# Fitting a helical minibinder to a UPF0251 protein

A phenylalanine projecting from a β-strand marks our site on UPF0251 protein ACD_82C00001G0002. Every structure and binding outcome here is calculated; none comes from an assay.

Target sequence: MVRPIRKRFLRGQPGAYYFKPQGIPLRNLEEVVLEADEFEALRLHDYCNLNQIDASGQMEISQPTFARTLDRAYKKIAKALVDGSAIKISSFDAEL

Starting binder, 91 residues: GAASASAWAARARRRAEEEEEEAREIMEILRRAMIRAFFLFLKRAKKNARRAAAGDEDDEDVVVDWNERLRSAYKNAIAFLETLEALERRS

Here is the predicted structure of the unmutated complex.
Amino acid sequence: MVRPIRKRFLRGQPGAYYFKPQGIPLRNLEEVVLEADEFEALRLHDYCNLNQIDASGQMEISQPTFARTLDRAYKKIAKALVDGSAIKISSFDAEL
Amino acid sequence: GAASASAWAARARRRAEEEEEEAREIMEILRRAMIRAFFLFLKRAKKNARRAAAGDEDDEDVVVDWNERLRSAYKNAIAFLETLEALERRS
């Protein structure tokens, strides 16, 4: 069972961040999962304002692969908006 | 140590501040991504409306579905933005 924003997920504990749209009944809650590479693509492009060539370079992937990854991220977010789903961000703390 | 309680408090405060900053970054990344994704979704809805207007009649159910999806996406985008604003007020 998921509440509207769980503090332990928002505080960066090991695991995933989890965001629920306010006002959506819990019984209707579904999830869309942003994978780590999808979230990193969003961070580099939309937060860091890197163009796709520079952002793909930082991820050590080709620009076409970056473009597809970014597009998947946007489509997942759009699906969450249409369906009123929660957005879960996959773990960032993979073992080094 | 006798000074360890003060050192523990300082480390705990620093850790909490780092977690709060990380959460703020993640929320801002999501906010920008949602705005972008919503605009891309609008672009697709506009394209589908043009197809319906051009007499692509097999798509009548598709046009109705896209309008309902657009209304739902707008409502839920507002709900997500309210969630992010509430989290920012708590910090």

That phenylalanine is the target's F19. With its F39, L42, I77, L81 and I87, it forms a greasy surface facing the binder's two helices. Substitutions are always in the binder, and each mutant is compared with the template, the best design so far.

## 1. Positions 33, 77 and 87

What follows from A to H at position 33, A to N at 77 and L to I at 87? The original residues touch target L42, L81 and F19, respectively. The mutant is a far poorer predicted binder, with no reliable pose. Larger polar groups may fit badly against the leucines.

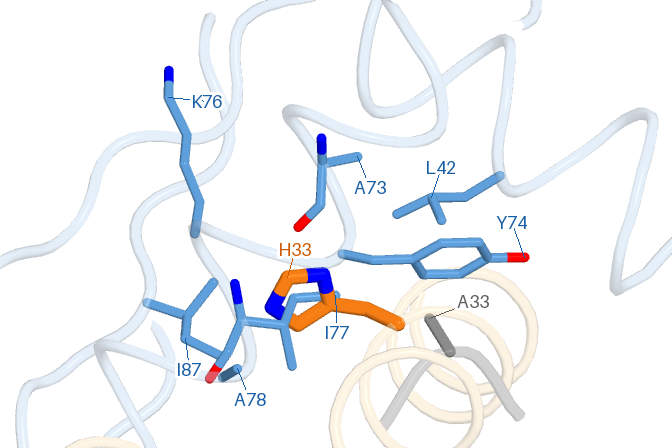
A to H at position 33, overlaid on the template's pose near target L42 and I77, with the old side chain gray, the new orange and target residues blue. Throughout, dashed lines are the polar contacts of just the one model drawn; only those that persist from model to model count as bonds in the text.

## 2. Positions 26, 38 and 69

How about I to A at position 26, F to I at 38 and R to W at 69? I26 lies against target Y17, F19 and F39, F38 against L81, and R69 against V82. Predicted binding is reduced. A26 keeps only Y17, while I38 and W69 retain their partners. Binder A73 loses target L81 and binder L87 loses F19, suggesting looser packing with no single clear cause.

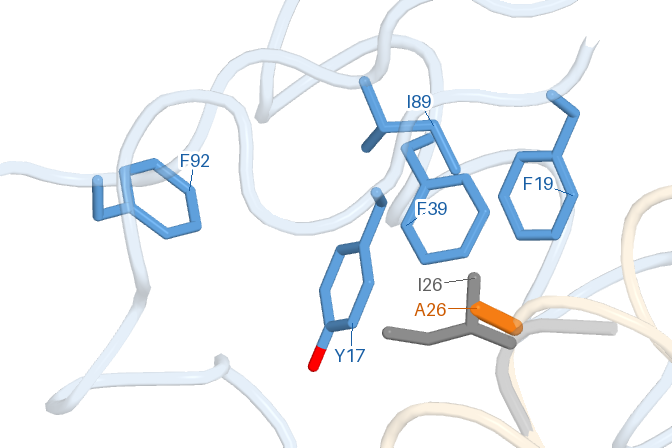
I to A at position 26, beside target Y17, F19 and F39.

## 3. Positions 33, 73 and 80

Suppose we make A to K at position 33, A to Y at 73 and F to I at 80? A33 meets target L42, A73 meets L81 and V82, and F80 nestles among F19, K20, P21, L81 and I87. The calculation strongly disfavors this mutant and finds no dependable pose. Either alanine site may lack room, and lysine brings charge to a greasy patch.

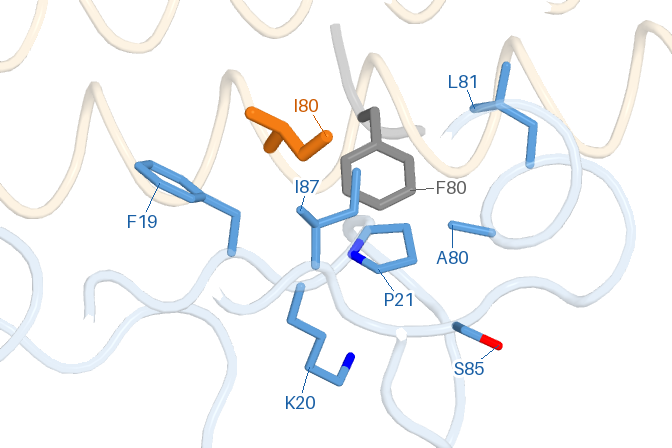
F to I at position 80, overlaid on the template's pose near target F19, P21 and I87.

## 4. Positions 30, 32 and 80

What of L to W at position 30, R to L at 32 and F to L at 80? L30 touches target F19, F39 and I89, R32 hydrogen-bonds to the backbone of D46 and Y47, and F80 sits by P21. The set is predicted to be highly deleterious, leaving placement uncertain. Leucine cannot make arginine's hydrogen bonds, and tryptophan may be too bulky.

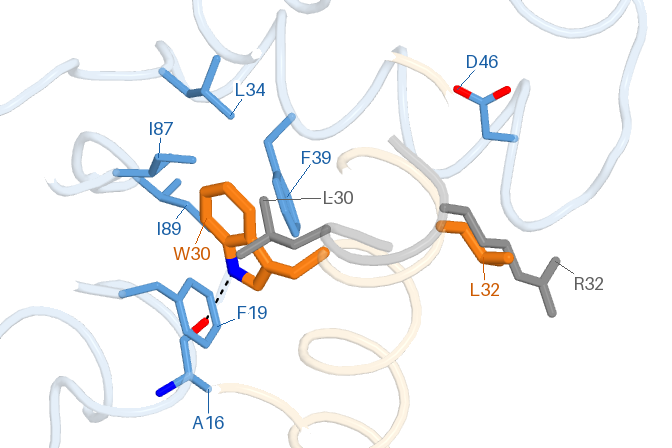
L to W at position 30 and R to L at 32, with target F19, F39 and D46.

## 5. Positions 34, 37 and 80

Where do M to D at position 34, A to Y at 37 and F to A at 80 lead? M34 rests on target I77 and L81, A37 on Y74 and I77, and F80 between F19 and L81. Predicted binding is sharply reduced, and no convincing complex emerges. Buried charge, crowding and a cavity are all plausible causes.

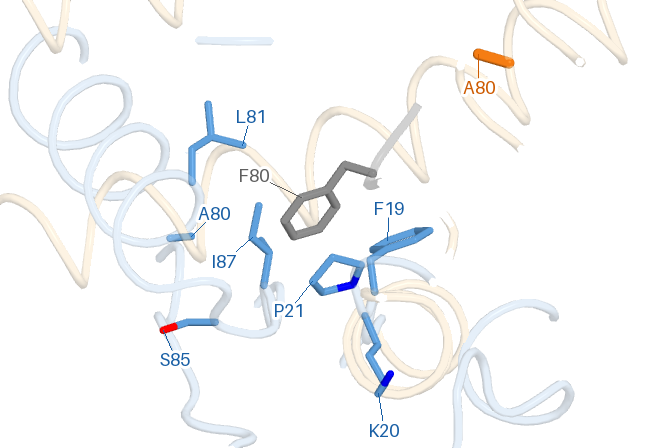
F to A at position 80, overlaid on the template's pose near target F19, L81 and I87.

## 6. Positions 29, 37 and 83

What happens with I to E at position 29, A to L at 37 and T to I at 83? I29 contacts target F39, L42, R43 and Y47, A37 contacts Y74 and I77, and T83 hydrogen-bonds to the backbone of K20 and Q22. The combination is computed to be very unfavorable, without a trustworthy pose. Glutamate probably suits this largely nonpolar pocket poorly, and isoleucine lacks threonine's hydroxyl.

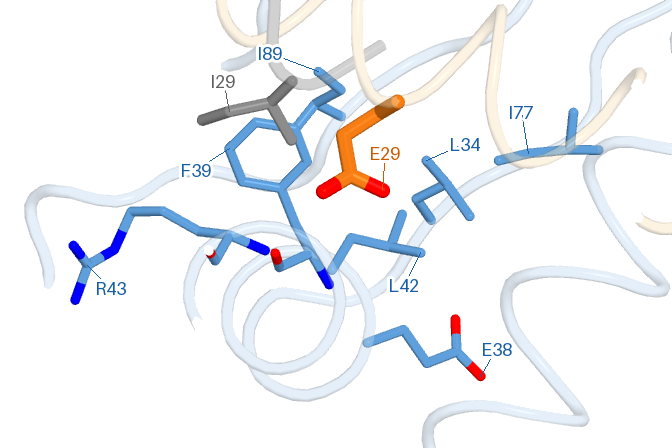
I to E at position 29, overlaid on the template's pose near target F39, L42 and R43.

## 7. Positions 25, 73 and 76

And E to A at position 25, A to V at 73 and N to W at 76? E25 leans on target Y47 and A73 on L81 and V82, while N76 touches G84 and hydrogen-bonds to the L81 backbone. This is a much poorer predicted binder, with no settled placement. Added bulk may keep the second helix from approaching the target closely.

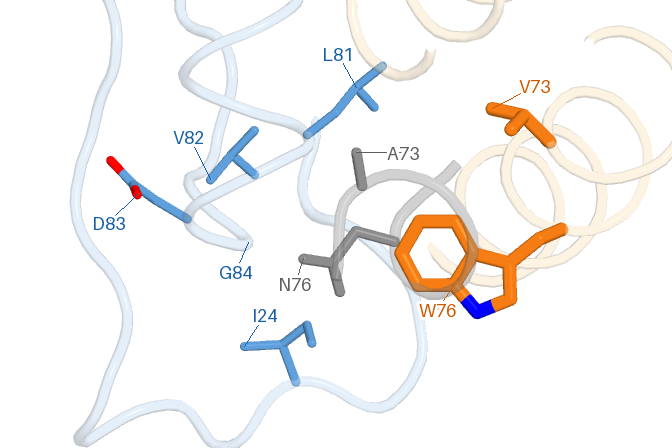
N to W at position 76 and A to V at 73, overlaid on the template's pose near target L81, V82 and G84.

## 8. Positions 22, 30 and 34

What comes of E to L at position 22, L to M at 30 and M to I at 34? E22 grazes target Y17, L30 touches F19, F39 and I89, and M34 touches I77 and L81. Predicted binding is improved, and this mutant becomes the template.

L22 meets target F9, M30 adds L34 and I87 to leucine's partners, and I34 keeps only L81. Binder E25 gains a salt bridge to target R8, although M27 loses F19 and A79 loses a backbone hydrogen bond to Q22. Flexible methionine may fill the hydrophobic pocket more fully, but the three substitutions share the credit.

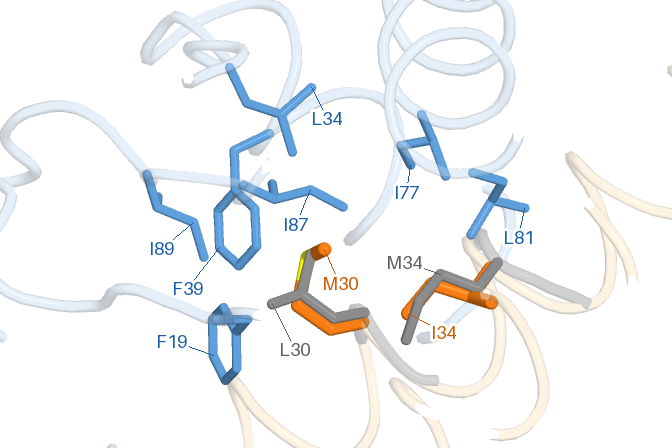
L to M at position 30 and M to I at 34, among target F19, L34, L81 and I87.

## 9. Positions 25, 26 and 69

How do E to M at position 25, I to A at 26 and R to K at 69 fare? E25 touches target R8 and Y47, I26 touches F9, Y17, F19 and F39, and R69 touches V82. The set is predicted to be neutral, so the template stays. M25 trades the salt bridge for packing on target I5 and F9, perhaps offsetting A26's loss of F19 and F39. K69 still reaches V82.

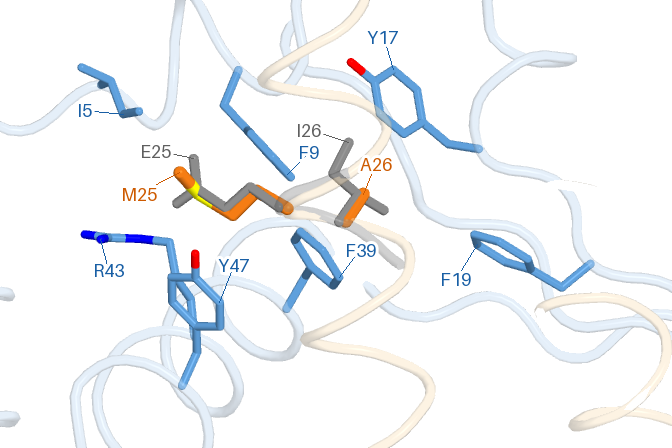
I to A at position 26 and E to M at 25, with target F9, Y17 and Y47.

## 10. Positions 37, 41 and 77

What about A to V at position 37, F to V at 41 and A to R at 77? A37 faces target Y74 and I77, F41 covers A78 and V82, and A77 meets L81. The calculation disfavors the mutant. V37 adds target A78 and L81, but V41 and R77 only brush their partners. Binder I34 loses L81 and A73 loses V82, so the gain at 37 seems outweighed by weaker packing nearby.

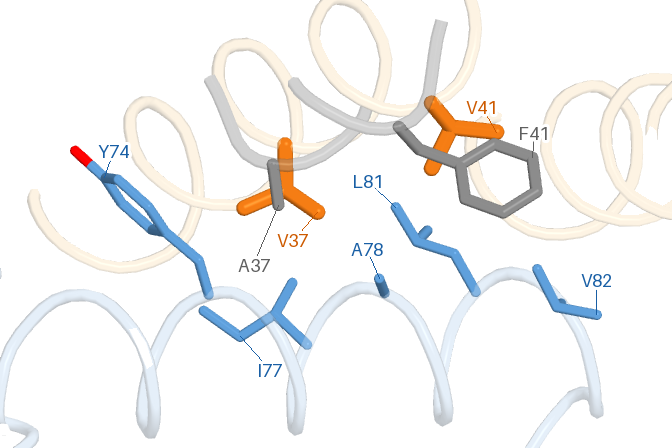
A to V at position 37 and F to V at 41, against target Y74, A78 and V82.

## 11. Positions 37, 69 and 80

Suppose we take A to L at position 37, R to N at 69 and F to W at 80? The old residues touch target Y74 and I77, V82, and the hollow by P21, respectively. Predicted binding is greatly reduced. The pose changes, and none of the three keeps a stable contact. Leucine and tryptophan may overfill their sites.

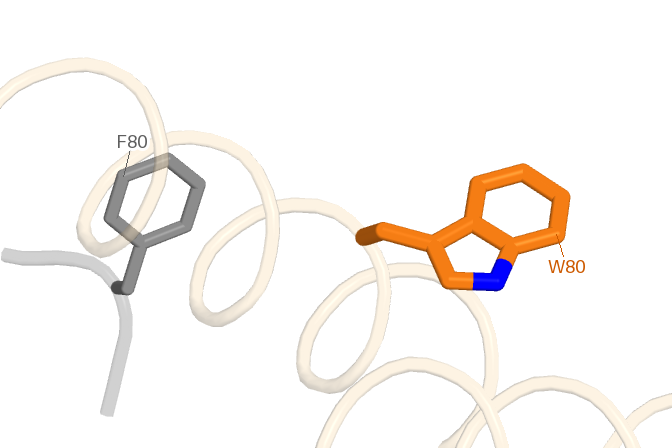
F to W at position 80, with the template overlaid on the mutant's pose and no target residue near enough to draw.

## 12. Positions 25, 72 and 80

What follows from E to M at position 25, S to A at 72 and F to M at 80? E25 contacts target R8 and Y47, S72 hydrogen-bonds to the V82 backbone, and F80 spans F19 to L81. Predicted binding is essentially unchanged, and the template stands. M25 keeps Y47, M80 keeps P21 and I87, and A72 cannot form serine's bond. Apparently that bond and the salt bridge are dispensable here.

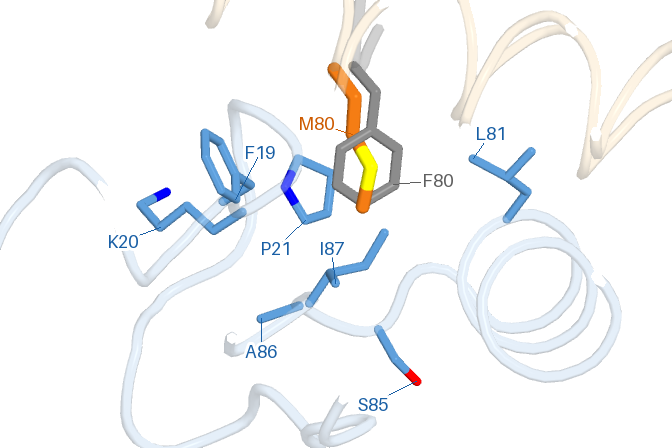
F to M at position 80, with target F19, P21 and I87.

## 13. Positions 23, 26 and 49

What of A to R at position 23, I to A at 26 and A to V at 49? Neither alanine has a stable target contact, while I26 touches target F9, Y17, F19 and F39. The mutant is a better predicted binder and takes over as template. R23 skims Y17, A26 keeps only Y17, and V49 makes no lasting contact. These contacts do not explain the gain, and alanine at 26 has now accompanied worse, similar and better predictions.

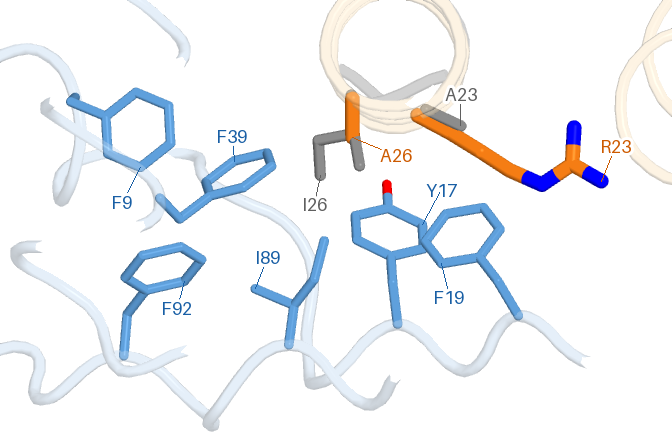
I to A at position 26 and A to R at 23, near target Y17, F19 and F39.

## 14. Positions 79, 80 and 82

How about A to S at position 79, F to M at 80 and E to A at 82? A79 touches target P21, F80 occupies the adjacent hollow, and E82 grazes Q22. The result is computed to be neutral, and nothing is carried forward. S79 hydrogen-bonds to the backbone of target Q22, perhaps compensating as M80 loses F19 and binder T83 loses its bond to K20.

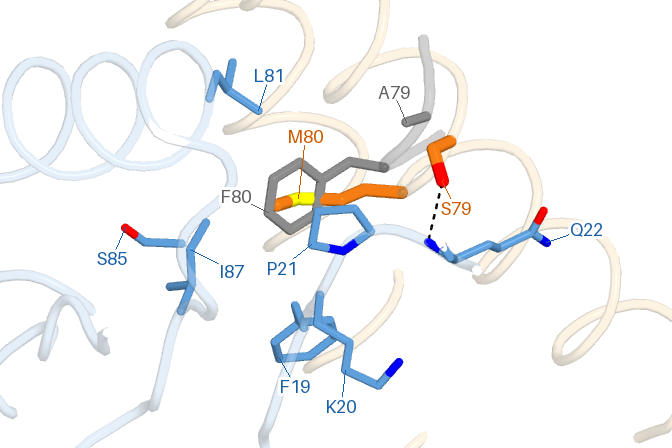
F to M at position 80 and A to S at 79, beside target K20, P21 and Q22.

## 15. Positions 19, 47 and 80

And E to R at position 19, K to R at 47 and F to M at 80? Of the old residues, only F80 has stable contacts, around target F19 and P21. The calculation heavily disfavors this mutant. It adopts another pose, with none of the three in stable contact. Methionine has been tolerated before, so the arginines may contribute, though the contacts cannot say how.

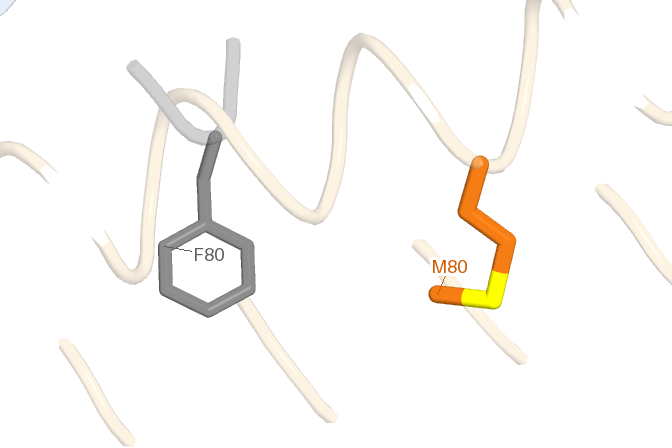
F to M at position 80, with the template overlaid on the mutant's pose and no target residue within drawing range.

## 16. Positions 77, 79 and 80

What happens with A to M at position 77, A to S at 79 and F to M at 80? A77 touches target L81, A79 touches P21, and F80 touches both, along with F19, K20 and I87. Predicted binding is about unchanged, so we keep the template. M77 retains L81, S79 bonds to the Q22 backbone, M80 loses F19, and binder E18 pairs with target R8. Position 77 seems able to accommodate a flexible nonpolar chain.

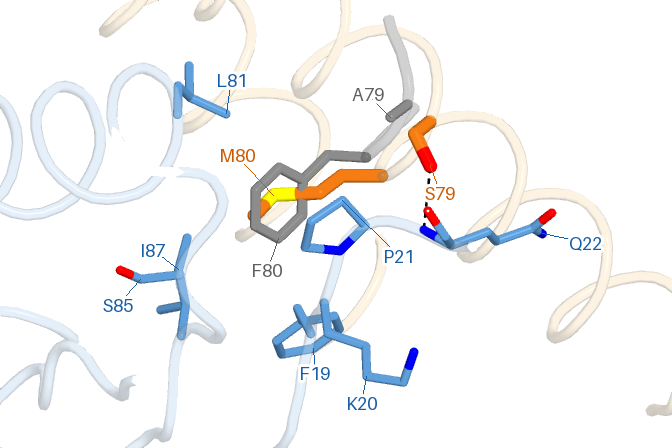
F to M at position 80 and A to S at 79, with target P21, Q22 and L81.

## 17. Positions 38, 41 and 82

Where do F to K at position 38, F to N at 41 and E to M at 82 lead? F38 brushes target L81, F41 covers A78 and V82, and E82 brushes Q22. The set is predicted to be severely deleterious, and no reliable pose results. Replacing both rings with polar groups may strip hydrophobic cover from the target's helix or unsettle the binder's fold.

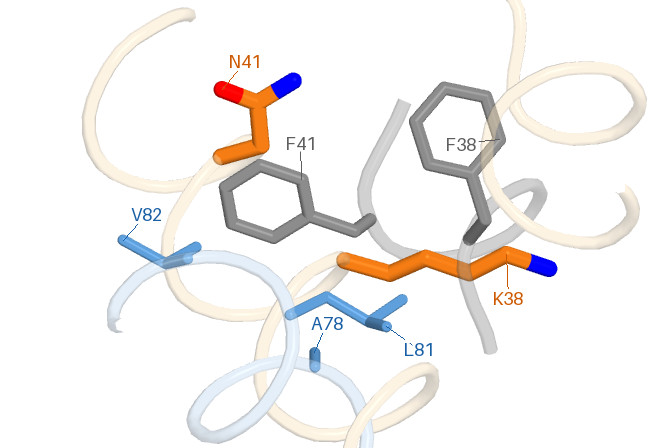
F to N at position 41 and F to K at 38, overlaid on the template's pose near target A78, L81 and V82.

## 18. Positions 40, 79 and 80

What comes of L to F at position 40, A to E at 79 and F to V at 80? L40 lies on target Y74, A79 on P21, and F80 between P21 and I87. This is a far poorer predicted binder, with its placement unresolved. Valine may be too short for the hollow, and glutamate awkward against proline.

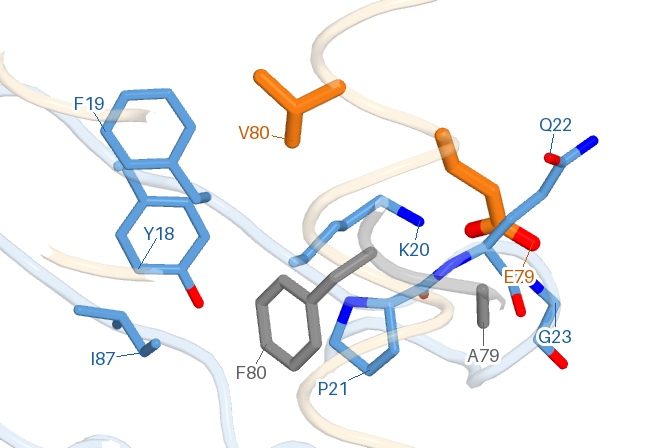
F to V at position 80 and A to E at 79, overlaid on the template's pose near target F19, P21 and Q22.

## What the target asks of a binder

The best design is mutant 13, which also carries the substitutions of mutant 8. It is a far better predicted binder than the starting design, with a confidently modelled interface.

Final sequence: GAASASAWAARARRRAEEEEELRREAMEIMRRAIIRAFFLFLKRAKKNVRRAAAGDEDDEDVVVDWNERLRSAYKNAIAFLETLEALERRS

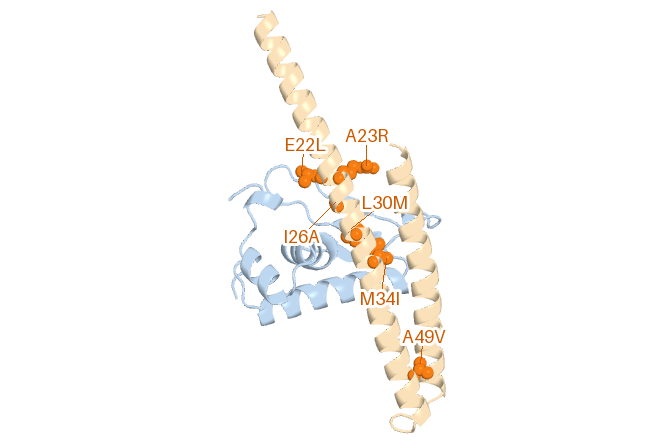
The final complex, with the target pale blue, the binder pale orange and side chains that differ from the start as orange spheres.

The predictions favor a hydrophobic center: binder I29 against target F39 and L42, M30 reaching between F19 and I89, I34 on L81, and F41 over A78 and V82. Position 80 suits phenylalanine, with methionine the only replacement sometimes tolerated. Alanines at 33, 37 and 73 appear to allow close approach, while 25, 26 and 69 are more permissive. Around this center, binder R32, N76 and T83 supply hydrogen bonds to the target's backbone.

Because substitutions always come in groups, each preference is an inference. The calculations argue against charged or polar groups on the greasy surface, bulk at the tight alanine sites, and shrinking the side chains at 41 and 80 to valine.